Reworking an Antibody Fv Against a CD1375-Like Domain-Containing Protein, Variant by Variant

The target here is a CD1375-like domain-containing protein, and the chain shown may be only one domain of it. The binder is an antibody Fv, a heavy and a light variable domain, marked H: and L:. Residues are numbered sequentially along each chain.

Target sequence: MKTLQQLLAKAKAYLLQQRSIDMMIKLFAINIVEGRFPFHKVPTILKTKVKEQIVLIVGDDNQELIKELTESKEE
Starting binder: VH: QVQLVQSGAEVKKPGSSVKVSCKASGGSFRKSTISWVRQAPGQGLEWMGGIYPIFGTTNYAQKFQGRVTITADESTSTAYMELSSLRSEDTAVYYCAREELRTRGGKTEYWGRGTLVTVSS VL: DIQMTQSPSTLSASVGDRVTITCRASEGDGYYVAWYQQKPGKAPKLLIYKASTLQSGVPSRFSGSRSGTEFTLTISSLQPDDFATYYCQQSLYLPLTFGGGTKVEIK

Here is the predicted structure of the unmutated complex.
């Protein structure tokens, strides 16, 4: 009984952490598309997922903008 | 091609609430930002807040925090702005405005025609 | 909040004049600034974004520039259609903020 409740509590905490990371990735992508944050400052472990969200936002047919947003430095 | 159609003018009493709608057509509603900007008679433009429908995230100007709620319904491509605890100073034209996220950011390209909200006793 | 101090508040000019409108941001650097035109009873219309990029369909007599925290909108040769009120807006920091506006009137 206690062991099961402890496992459920740990699973809930993990899911909340994952939801926070997912929201952070989305906020990075929004701020990069809006010109408020440069892509190169995204933590390395998140860059792939942030780029995926940028592509989702602007569309994968918009390769020029994707390149500008993800390969440009501070401008 | 992108059009924003706002709900009609409203007359409200102090202390009540108003909910203004903004129906978008054309483009991708999901891949846009919908902002609300108001303009009191003879005054300038004032940003109230906005929503990113793709993620459901909102941002509000601190002045309106606690009184304004902005929502979006993707199934109808409609954004809503509800302002509560109305006072006479809230008399203004309320615009919805749309930024297409598929273009370069930092621009609000499309505007509704505005909704006059008059708050009087 | 970033204050956008726009000047002048009113400007009288004749057709053919060169018109310059200024906005100054209260702090920070690297601002993304847009300029809007508004005629009585109508919604604002986007002219310039990212300080100097001309919006599609806007006449080339409109231009924008930046020097530090100071932003300018220039109309090289004022036309009858250009008598309106102009607003700057910064979009780098939330909340987004507008300048107080500049009314361009017939002299």
């Amino acid at each position: 009984m206690k062991t099961l409740q402890q496992l459920l509590a740990k699973a809930k905490a993990y899911l909340l952490q994952q939801r926070s990371i997912d929201m952070m990735i989305k906020l990075f992508a929004i701020n990069i598309v809006e010109g408020r944050f440069p892509f190169h400052k995204v933590p390395t472990i998140l860059k792939t997922k942030v780029k995926e969200q940028i592509v989702l936002i602007v569309g994968d047919d918009n390769q020029e903008l994707i390149k500008e947003l993800t390969e440009s430095k501070e401008e | 091609q992108v059009q924003l159609v706002q709900s009609g003018a409203e007359v409200k009493k102090p202390g009540s609430s108003v909910k203004v709608s903004c129906k978008a057509s054309g483009g991708s509603f999901r891949k846009s930002t919908i902002s609300w900007v108001r303009q009191a008679p003879g005054q300038g433009l004032e940003w109230m807040g906005g929503i990113y429908p793709i993620f459901g995230t909102t941002n509000y100007a601190q002045k309106f925090q606690g009184r304004v709620t902005i929502t979006a319904d993707e199934s109808t491509s409609t954004a809503y702005m509800e302002l509560s605890s109305l006072r006479s100073e809230d008399t203004a034209v309320y615009y919805c405005a749309r930024e297409e996220l598929r273009t370069r950011g930092g621009k609000t390209e499309y505007w509704g025609r505005g909704t006059l909200v008059t708050v009087s006793s | 909040d970033i204050q956008m101090t726009q000047s002048p508040s009113t400007l009288s000019a004749s057709v053919g004049d060169r018109v310059t409108i200024t906005c100054r941001a209260s702090e920070g650097d690297g601002y993304y600034v847009a300029w809007y035109q508004q005629k009585p009873g109508k919604a604002p219309k986007l002219l310039i974004y990212k300080a100097s990029t001309l919006q599609s369909g806007v006449p080339s007599r409109f231009s924008g520039s930046r020097s530090g925290t100071e932003f300018t909108l220039t109309i090289s040769s004022l036309q009858p259609d250009d008598f309106a009120t102009y607003y700057c807006q910064q979009s780098l920091y939330l909340p987004l903020t507008f300048g107080g506006g500049t009314k361009v009137e017939i002299k």

The starting design sat across a mostly helical surface with a loop at G35 and R36. In CDR-H2, H:F55 lay against the target's K26, I30 and I57, H:I54 against L56 and I57, and H:T57 against M23. H:Y52 covered I30 and E34 and hydrogen-bonded to E34 and R36. From CDR-H1, the side chain of H:K31 hydrogen-bonded to the backbone of L56. In CDR-H3, H:L101 filled a greasy patch at V33 and I57, H:R102 reached V58, D61 and N62, and H:R104 formed a salt bridge with E68, as did L:K50. H:E99 sat near the target's E34, acid facing acid. The light chain leaned on the loop through L:Y32, L:S91 and L:L94.

Both the structures and the outcomes below are computed, judged at the predicted binding interface, and nothing was measured. Whether any of these designs really binds is unknown.

The first variant combined H:I54L, H:L101Y and H:T103P. The binding call was a prediction of weaker binding than the parent sequence, which stayed in place. I54 and L101 had both rested on I57, while T103 only grazed L65. The model did not settle on a reliable placement for the new side chains, so the contacts cannot say which mutation did the harm.

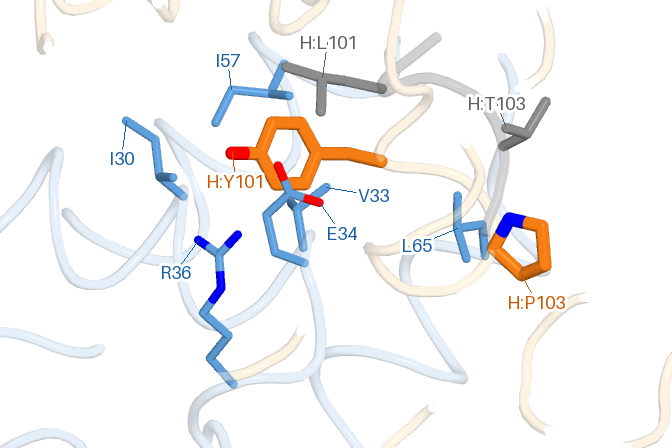
H:L101Y and H:T103P, with the variant laid onto the earlier design's pose: old side chains gray, new ones orange, and target residues including V33, I57 and L65 blue. Dashes in these pictures mark polar contacts in a single prediction; the text counts only contacts that most of the models share.

The second variant paired H:I54F with H:G106P. The model's output was impaired binding to the target, and the parent was kept. I54 had packed on L56 and I57, and G106 sat lightly beside E34 in CDR-H3. Phenylalanine is bulkier than isoleucine and may have fitted poorly there, but proline came in at the same time and the new pose was uncertain.

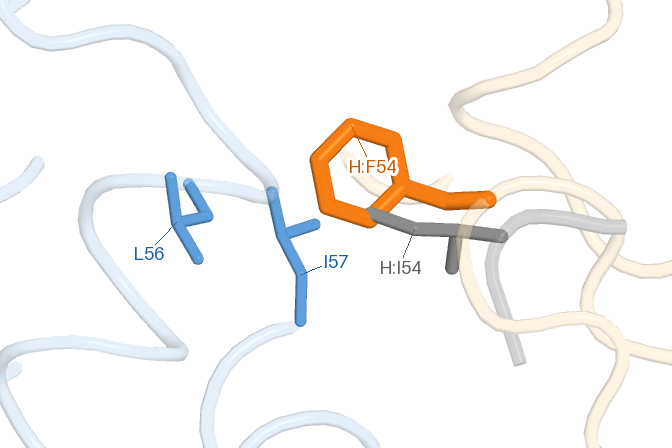
H:I54F beside the target's L56 and I57.

Next came H:G106L alone. With this mutation engineered in, the target was predicted to find the binder a looser partner, so the parent sequence stood. Glycine has no side chain, and G106 made only slight contact with E34. A plausible reading is that a bulky, greasy leucine suited neither the space nor the acid, though its position was not resolved with confidence.

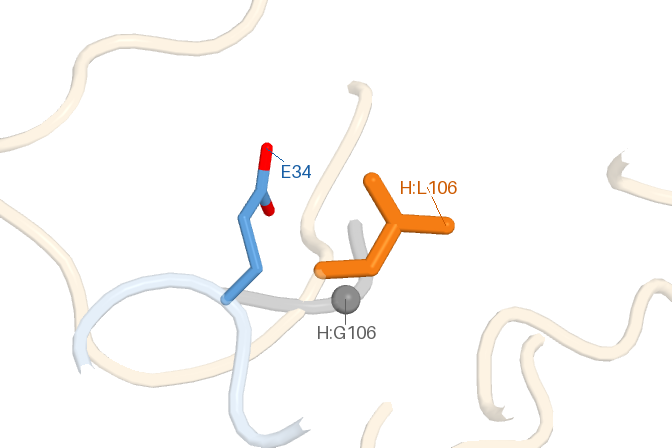
H:G106L near the target's E34, with the variant laid onto the earlier design's pose.

The fourth variant moved to CDR-L3 with L:S91D and L:L94D. Applied to this binder, the pair was predicted to yield a looser binder, and neither was carried forward. S91 had used its backbone to hydrogen-bond to R36, and L94 had packed on that same arginine. Two acids facing a positive residue look attractive on paper, but the model gave no dependable contacts for them, and the drop is not explained.

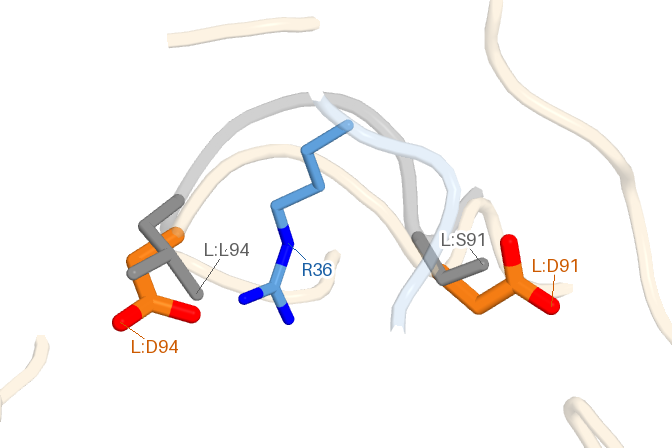
L:S91D and L:L94D around the target's R36, with the variant laid onto the earlier design's pose.

The fifth variant carried H:L101E, H:R102I and H:G106Q. Its interface with the target was predicted to bind worse than the parent's. L101 had covered V33 and I57, and R102 had held V58, D61 and N62 through packing, hydrogen bonds and a salt bridge. Putting a charge on the greasy patch and removing one opposite D61 probably both cost something, but the three changes cannot be separated.

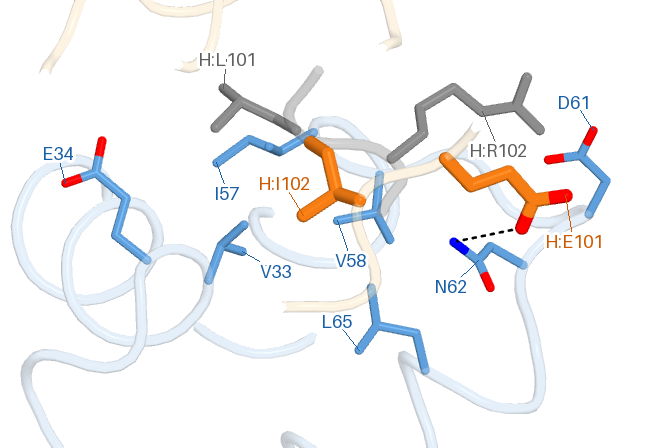
H:L101E and H:R102I among the target's V33, I57, V58, D61 and N62.

Then H:F55I was tried with H:G105R. Predicted binding worsened, and the parent was retained. F55 had spread over K26, I30 and I57, while G105 just brushed V33 and E34. Isoleucine keeps the greasy character but loses the flat ring, which may matter on this surface; the added arginine leaves the cause open.

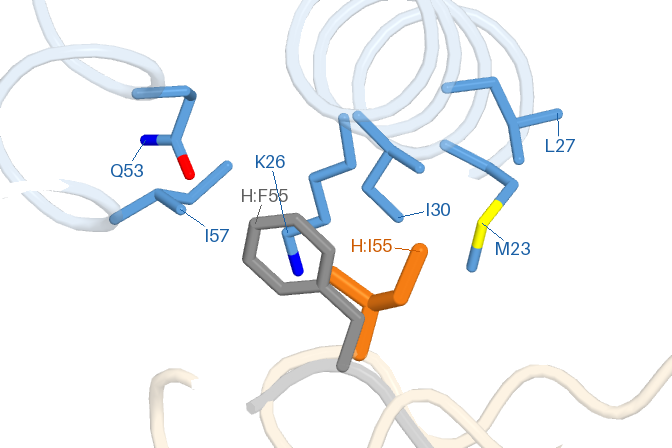
H:F55I over the target's K26, I30 and I57, with the variant laid onto the earlier design's pose.

H:F55L was then tested by itself. The call was weakened binding, again a prediction, and the parent sequence remained. With no other mutation present, the loss belongs to this position. Leucine is greasy too, but smaller and not aromatic, so the likeliest inference is that it covers less of K26, I30 and I57 than phenylalanine did. The model was unsure where the leucine sat.

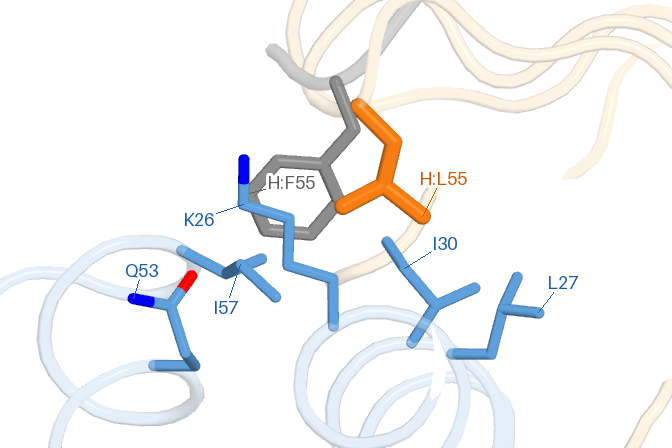
H:F55L beside the target's K26, I30, Q53 and I57.

H:Y52N was also a single change. The model output was impaired binding, and the tyrosine was kept. Y52 had packed on I30 and E34 and hydrogen-bonded to E34 and R36. Asparagine is polar but short and has no ring, so it probably could not replace both the coverage and the hydrogen bonds. Its own contacts were not clearly resolved.

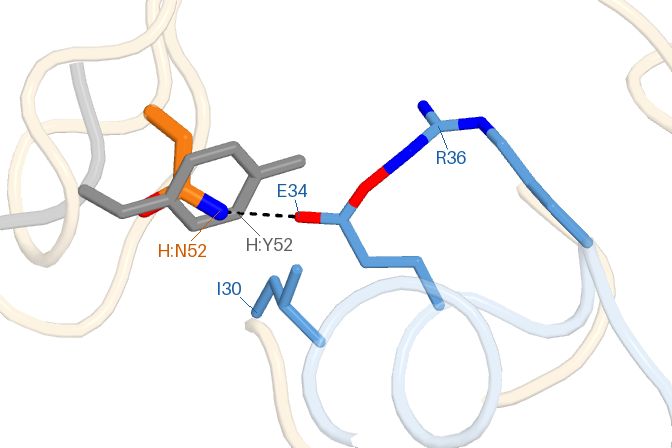
H:Y52N beside the target's I30, E34 and R36.

The ninth variant brought together H:F55L, H:G105A and L:S91H. The target was predicted to find it a looser partner than the parent. Leucine at 55 had already scored worse alone, which may account for part of this result. What alanine did near V33 and E34, or histidine near R36, cannot be told from an uncertain pose.

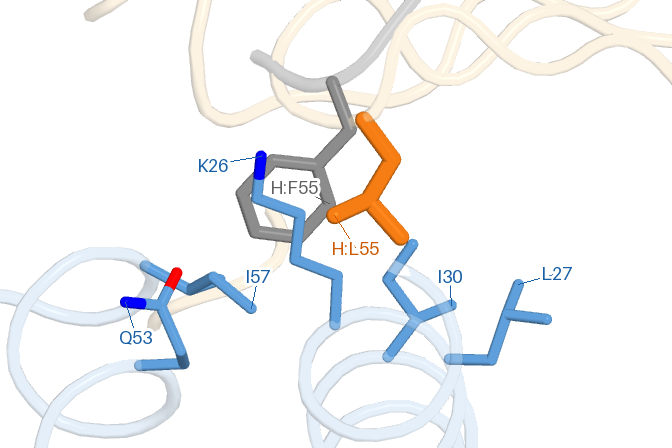
H:F55L near the target's K26, I30, Q53 and I57, with the variant laid onto the earlier design's pose.

L:L94D returned on its own. Applied to this binder, it was predicted to yield a looser binder, and leucine stayed. L94 had packed on R36. An acid might be expected to pair with that arginine, but any such attraction evidently did not make up for the lost greasy surface in the model, which placed the aspartate without confidence.

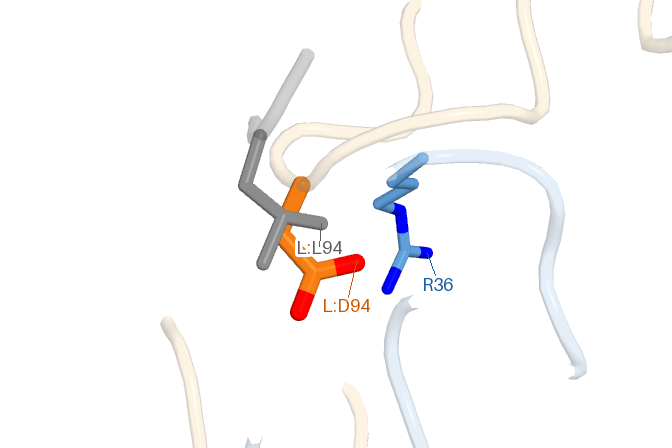
L:L94D by the target's R36, with the variant laid onto the earlier design's pose.

The next variant joined H:L101F and L:L94I. Its interface was predicted to bind worse, so both leucines were kept. Each replacement is still greasy, which means polarity cannot be the cause. Shape may be, since phenylalanine is larger than leucine and isoleucine is branched differently, but the two effects were not separated and the new contacts were unclear.

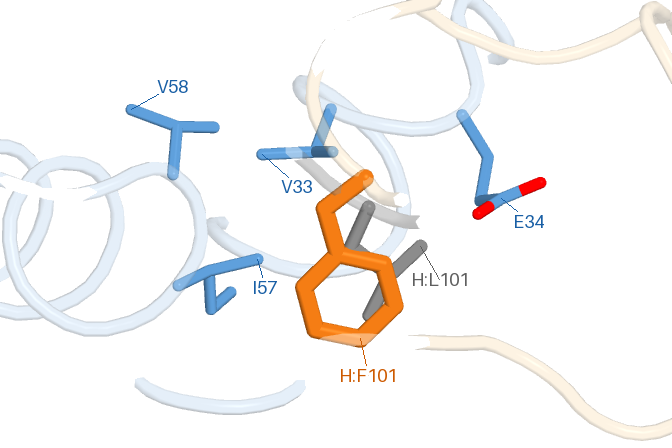
H:L101F beside the target's V33, E34, I57 and V58.

Three light-chain mutations followed: L:Y32D, L:L92E and L:L94D. Predicted binding worsened, and the parent was unchanged. Y32 had packed on G35, L92 had lightly touched G35 and R36, and L94 had covered R36. Aspartate at 94 had already scored worse alone. The contributions of the other two acids remain unknown, as the model found no firm pose.

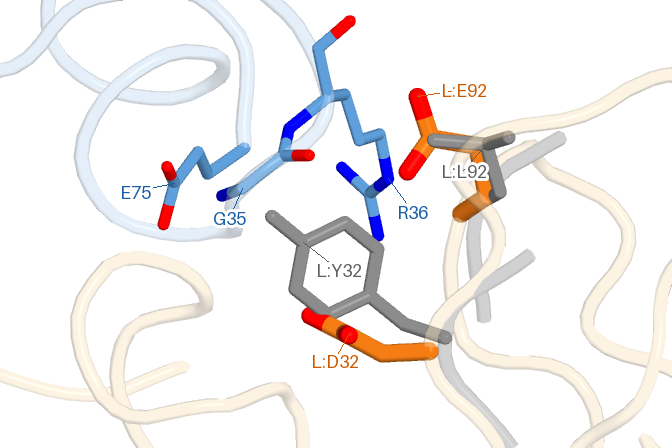
L:Y32D and L:L92E near the target's G35, R36 and E75, with the variant laid onto the earlier design's pose.

The thirteenth variant paired H:R102N with L:Y32L. The binding call was an improvement, in prediction, over the running best, and it became the new parent sequence. N102 gave up the salt bridge with D61 and the side-chain hydrogen bond to the backbone of V58, but still packed on V58 and kept its backbone hydrogen bond to N62. L32 packed on G35 and now on R36 as well. That extra coverage may have helped, but the gain cannot be assigned to either mutation.

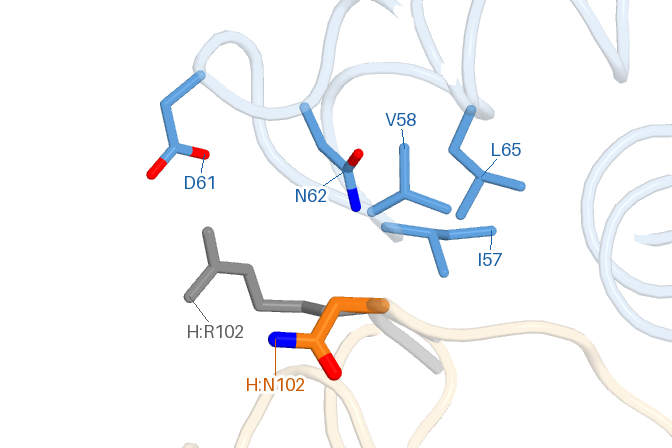
H:R102N by the target's V58, D61 and N62.

On that parent, H:K31R was made alone. The model output was improved binding, and the variant was carried forward. In the thirteenth variant, K31 had packed on I57 without its earlier hydrogen bond to the backbone of L56; R31 packed on I57 and made that bond. Arginine can form more hydrogen bonds than lysine, a likely reason for the gain. H:R104 lost its packing on E68 in the same model.

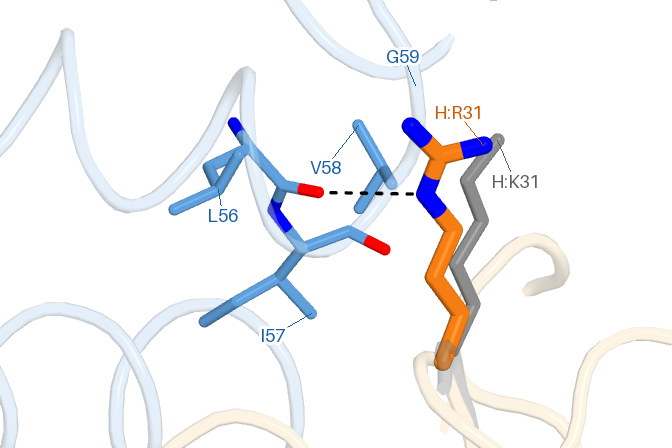
H:K31R next to the target's L56, I57, V58 and G59.

The next variant held H:Y52I, H:F55Y and L:L32Q. The target was predicted to find it a much looser partner, and the parent stayed. Y55 kept the packing of F55 and added a hydrogen bond to Q53, Q32 gained one to the backbone of E34, and H:T33 gained one to E34. But I52 kept only I30, losing its hold on E34 and R36, and H:T57 came off M23. The loss of the tyrosine is a reasonable suspect, though not an isolated one.

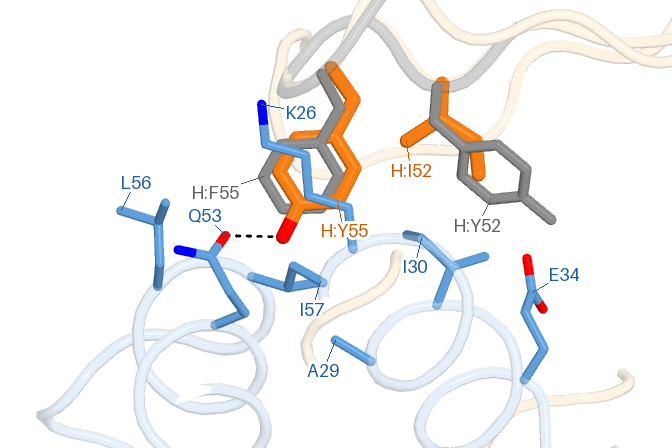
H:Y52I and H:F55Y among the target's I30, E34, Q53 and I57.

Then came H:T57I, H:E99H and L:L96Y together. Applied to this binder, they were predicted to yield a tighter one, which became the new parent. I57 packed on M23 and also L27. H99 hydrogen-bonded to E34, where a glutamate had faced it before. Y96 packed on and hydrogen-bonded to R36, which L96 had only grazed. L:L92 gained packing on R36, while L:L32 and L:L94 lost theirs on the loop. Removing the clash of like charges probably helped, but the three share the credit.

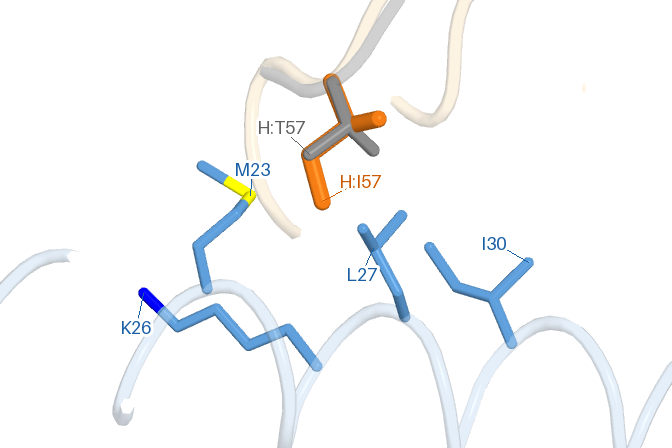
H:T57I beside the target's M23, K26, L27 and I30.

The last variant paired L:L32Y with L:V33L. Its interface was predicted to bind far worse, and neither mutation was kept. Y32 packed on G35 and R36 and hydrogen-bonded to the backbone of G35, more than L32 had managed, while residue 33 touched no target residue before or after. The contacts do not explain the drop.

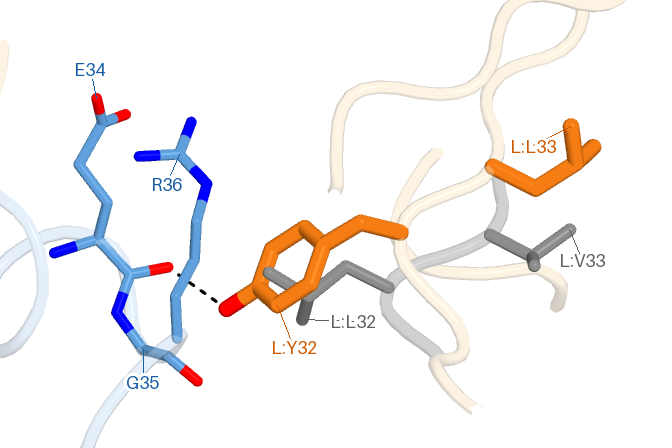
L:L32Y and L:V33L near the target's E34, G35 and R36.

The best design overall was therefore the variant with H:T57I, H:E99H and L:L96Y, built on H:R102N, L:Y32L and H:K31R. It was predicted to be a far better binder than the starting design.

Best design: VH: QVQLVQSGAEVKKPGSSVKVSCKASGGSFRRSTISWVRQAPGQGLEWMGGIYPIFGITNYAQKFQGRVTITADESTSTAYMELSSLRSEDTAVYYCARHELNTRGGKTEYWGRGTLVTVSS VL: DIQMTQSPSTLSASVGDRVTITCRASEGDGYLVAWYQQKPGKAPKLLIYKASTLQSGVPSRFSGSRSGTEFTLTISSLQPDDFATYYCQQSLYLPYTFGGGTKVEIK

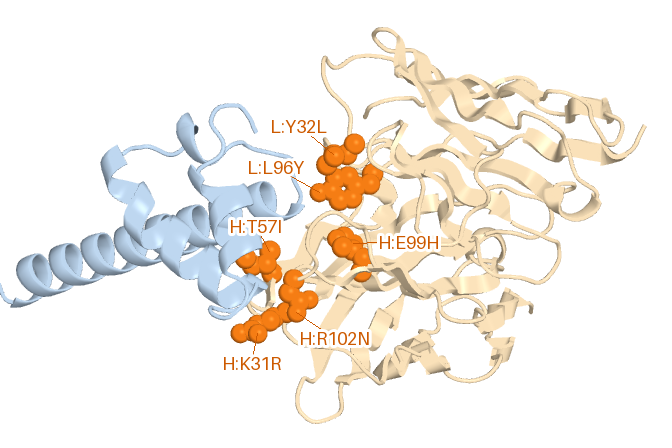
The whole final complex, target pale blue and binder pale orange, with the side chains that differ from the start as orange spheres.

What the predictions favor for this target is a greasy, aromatic heavy-chain core with well-placed polar contacts around it. Position H:55 wants phenylalanine over K26, I30 and I57; leucine alone scored worse, and tyrosine was never tested alone. H:52 wants tyrosine, which combines coverage of I30 with hydrogen bonds to E34 and R36. H:54 and H:101 held isoleucine and leucine throughout, and every replacement scored worse, though always in company. H:31 favors arginine, the clearest single gain.

Around the target's acids, E34, E64 and E68, the final model places H:H99 and H:R104, so neutral or positive side chains look sensible and an acid facing E34 does not. At R36, the favored design uses L:Y96, L:L92 and the backbone of L:S91. Aspartate at L:94 is best avoided, despite the opposite charge. So is leucine at H:106, where glycine was the best choice tried. Isoleucine at H:57, asparagine at H:102 and leucine at L:32 came through in winning combinations, so their individual worth remains open.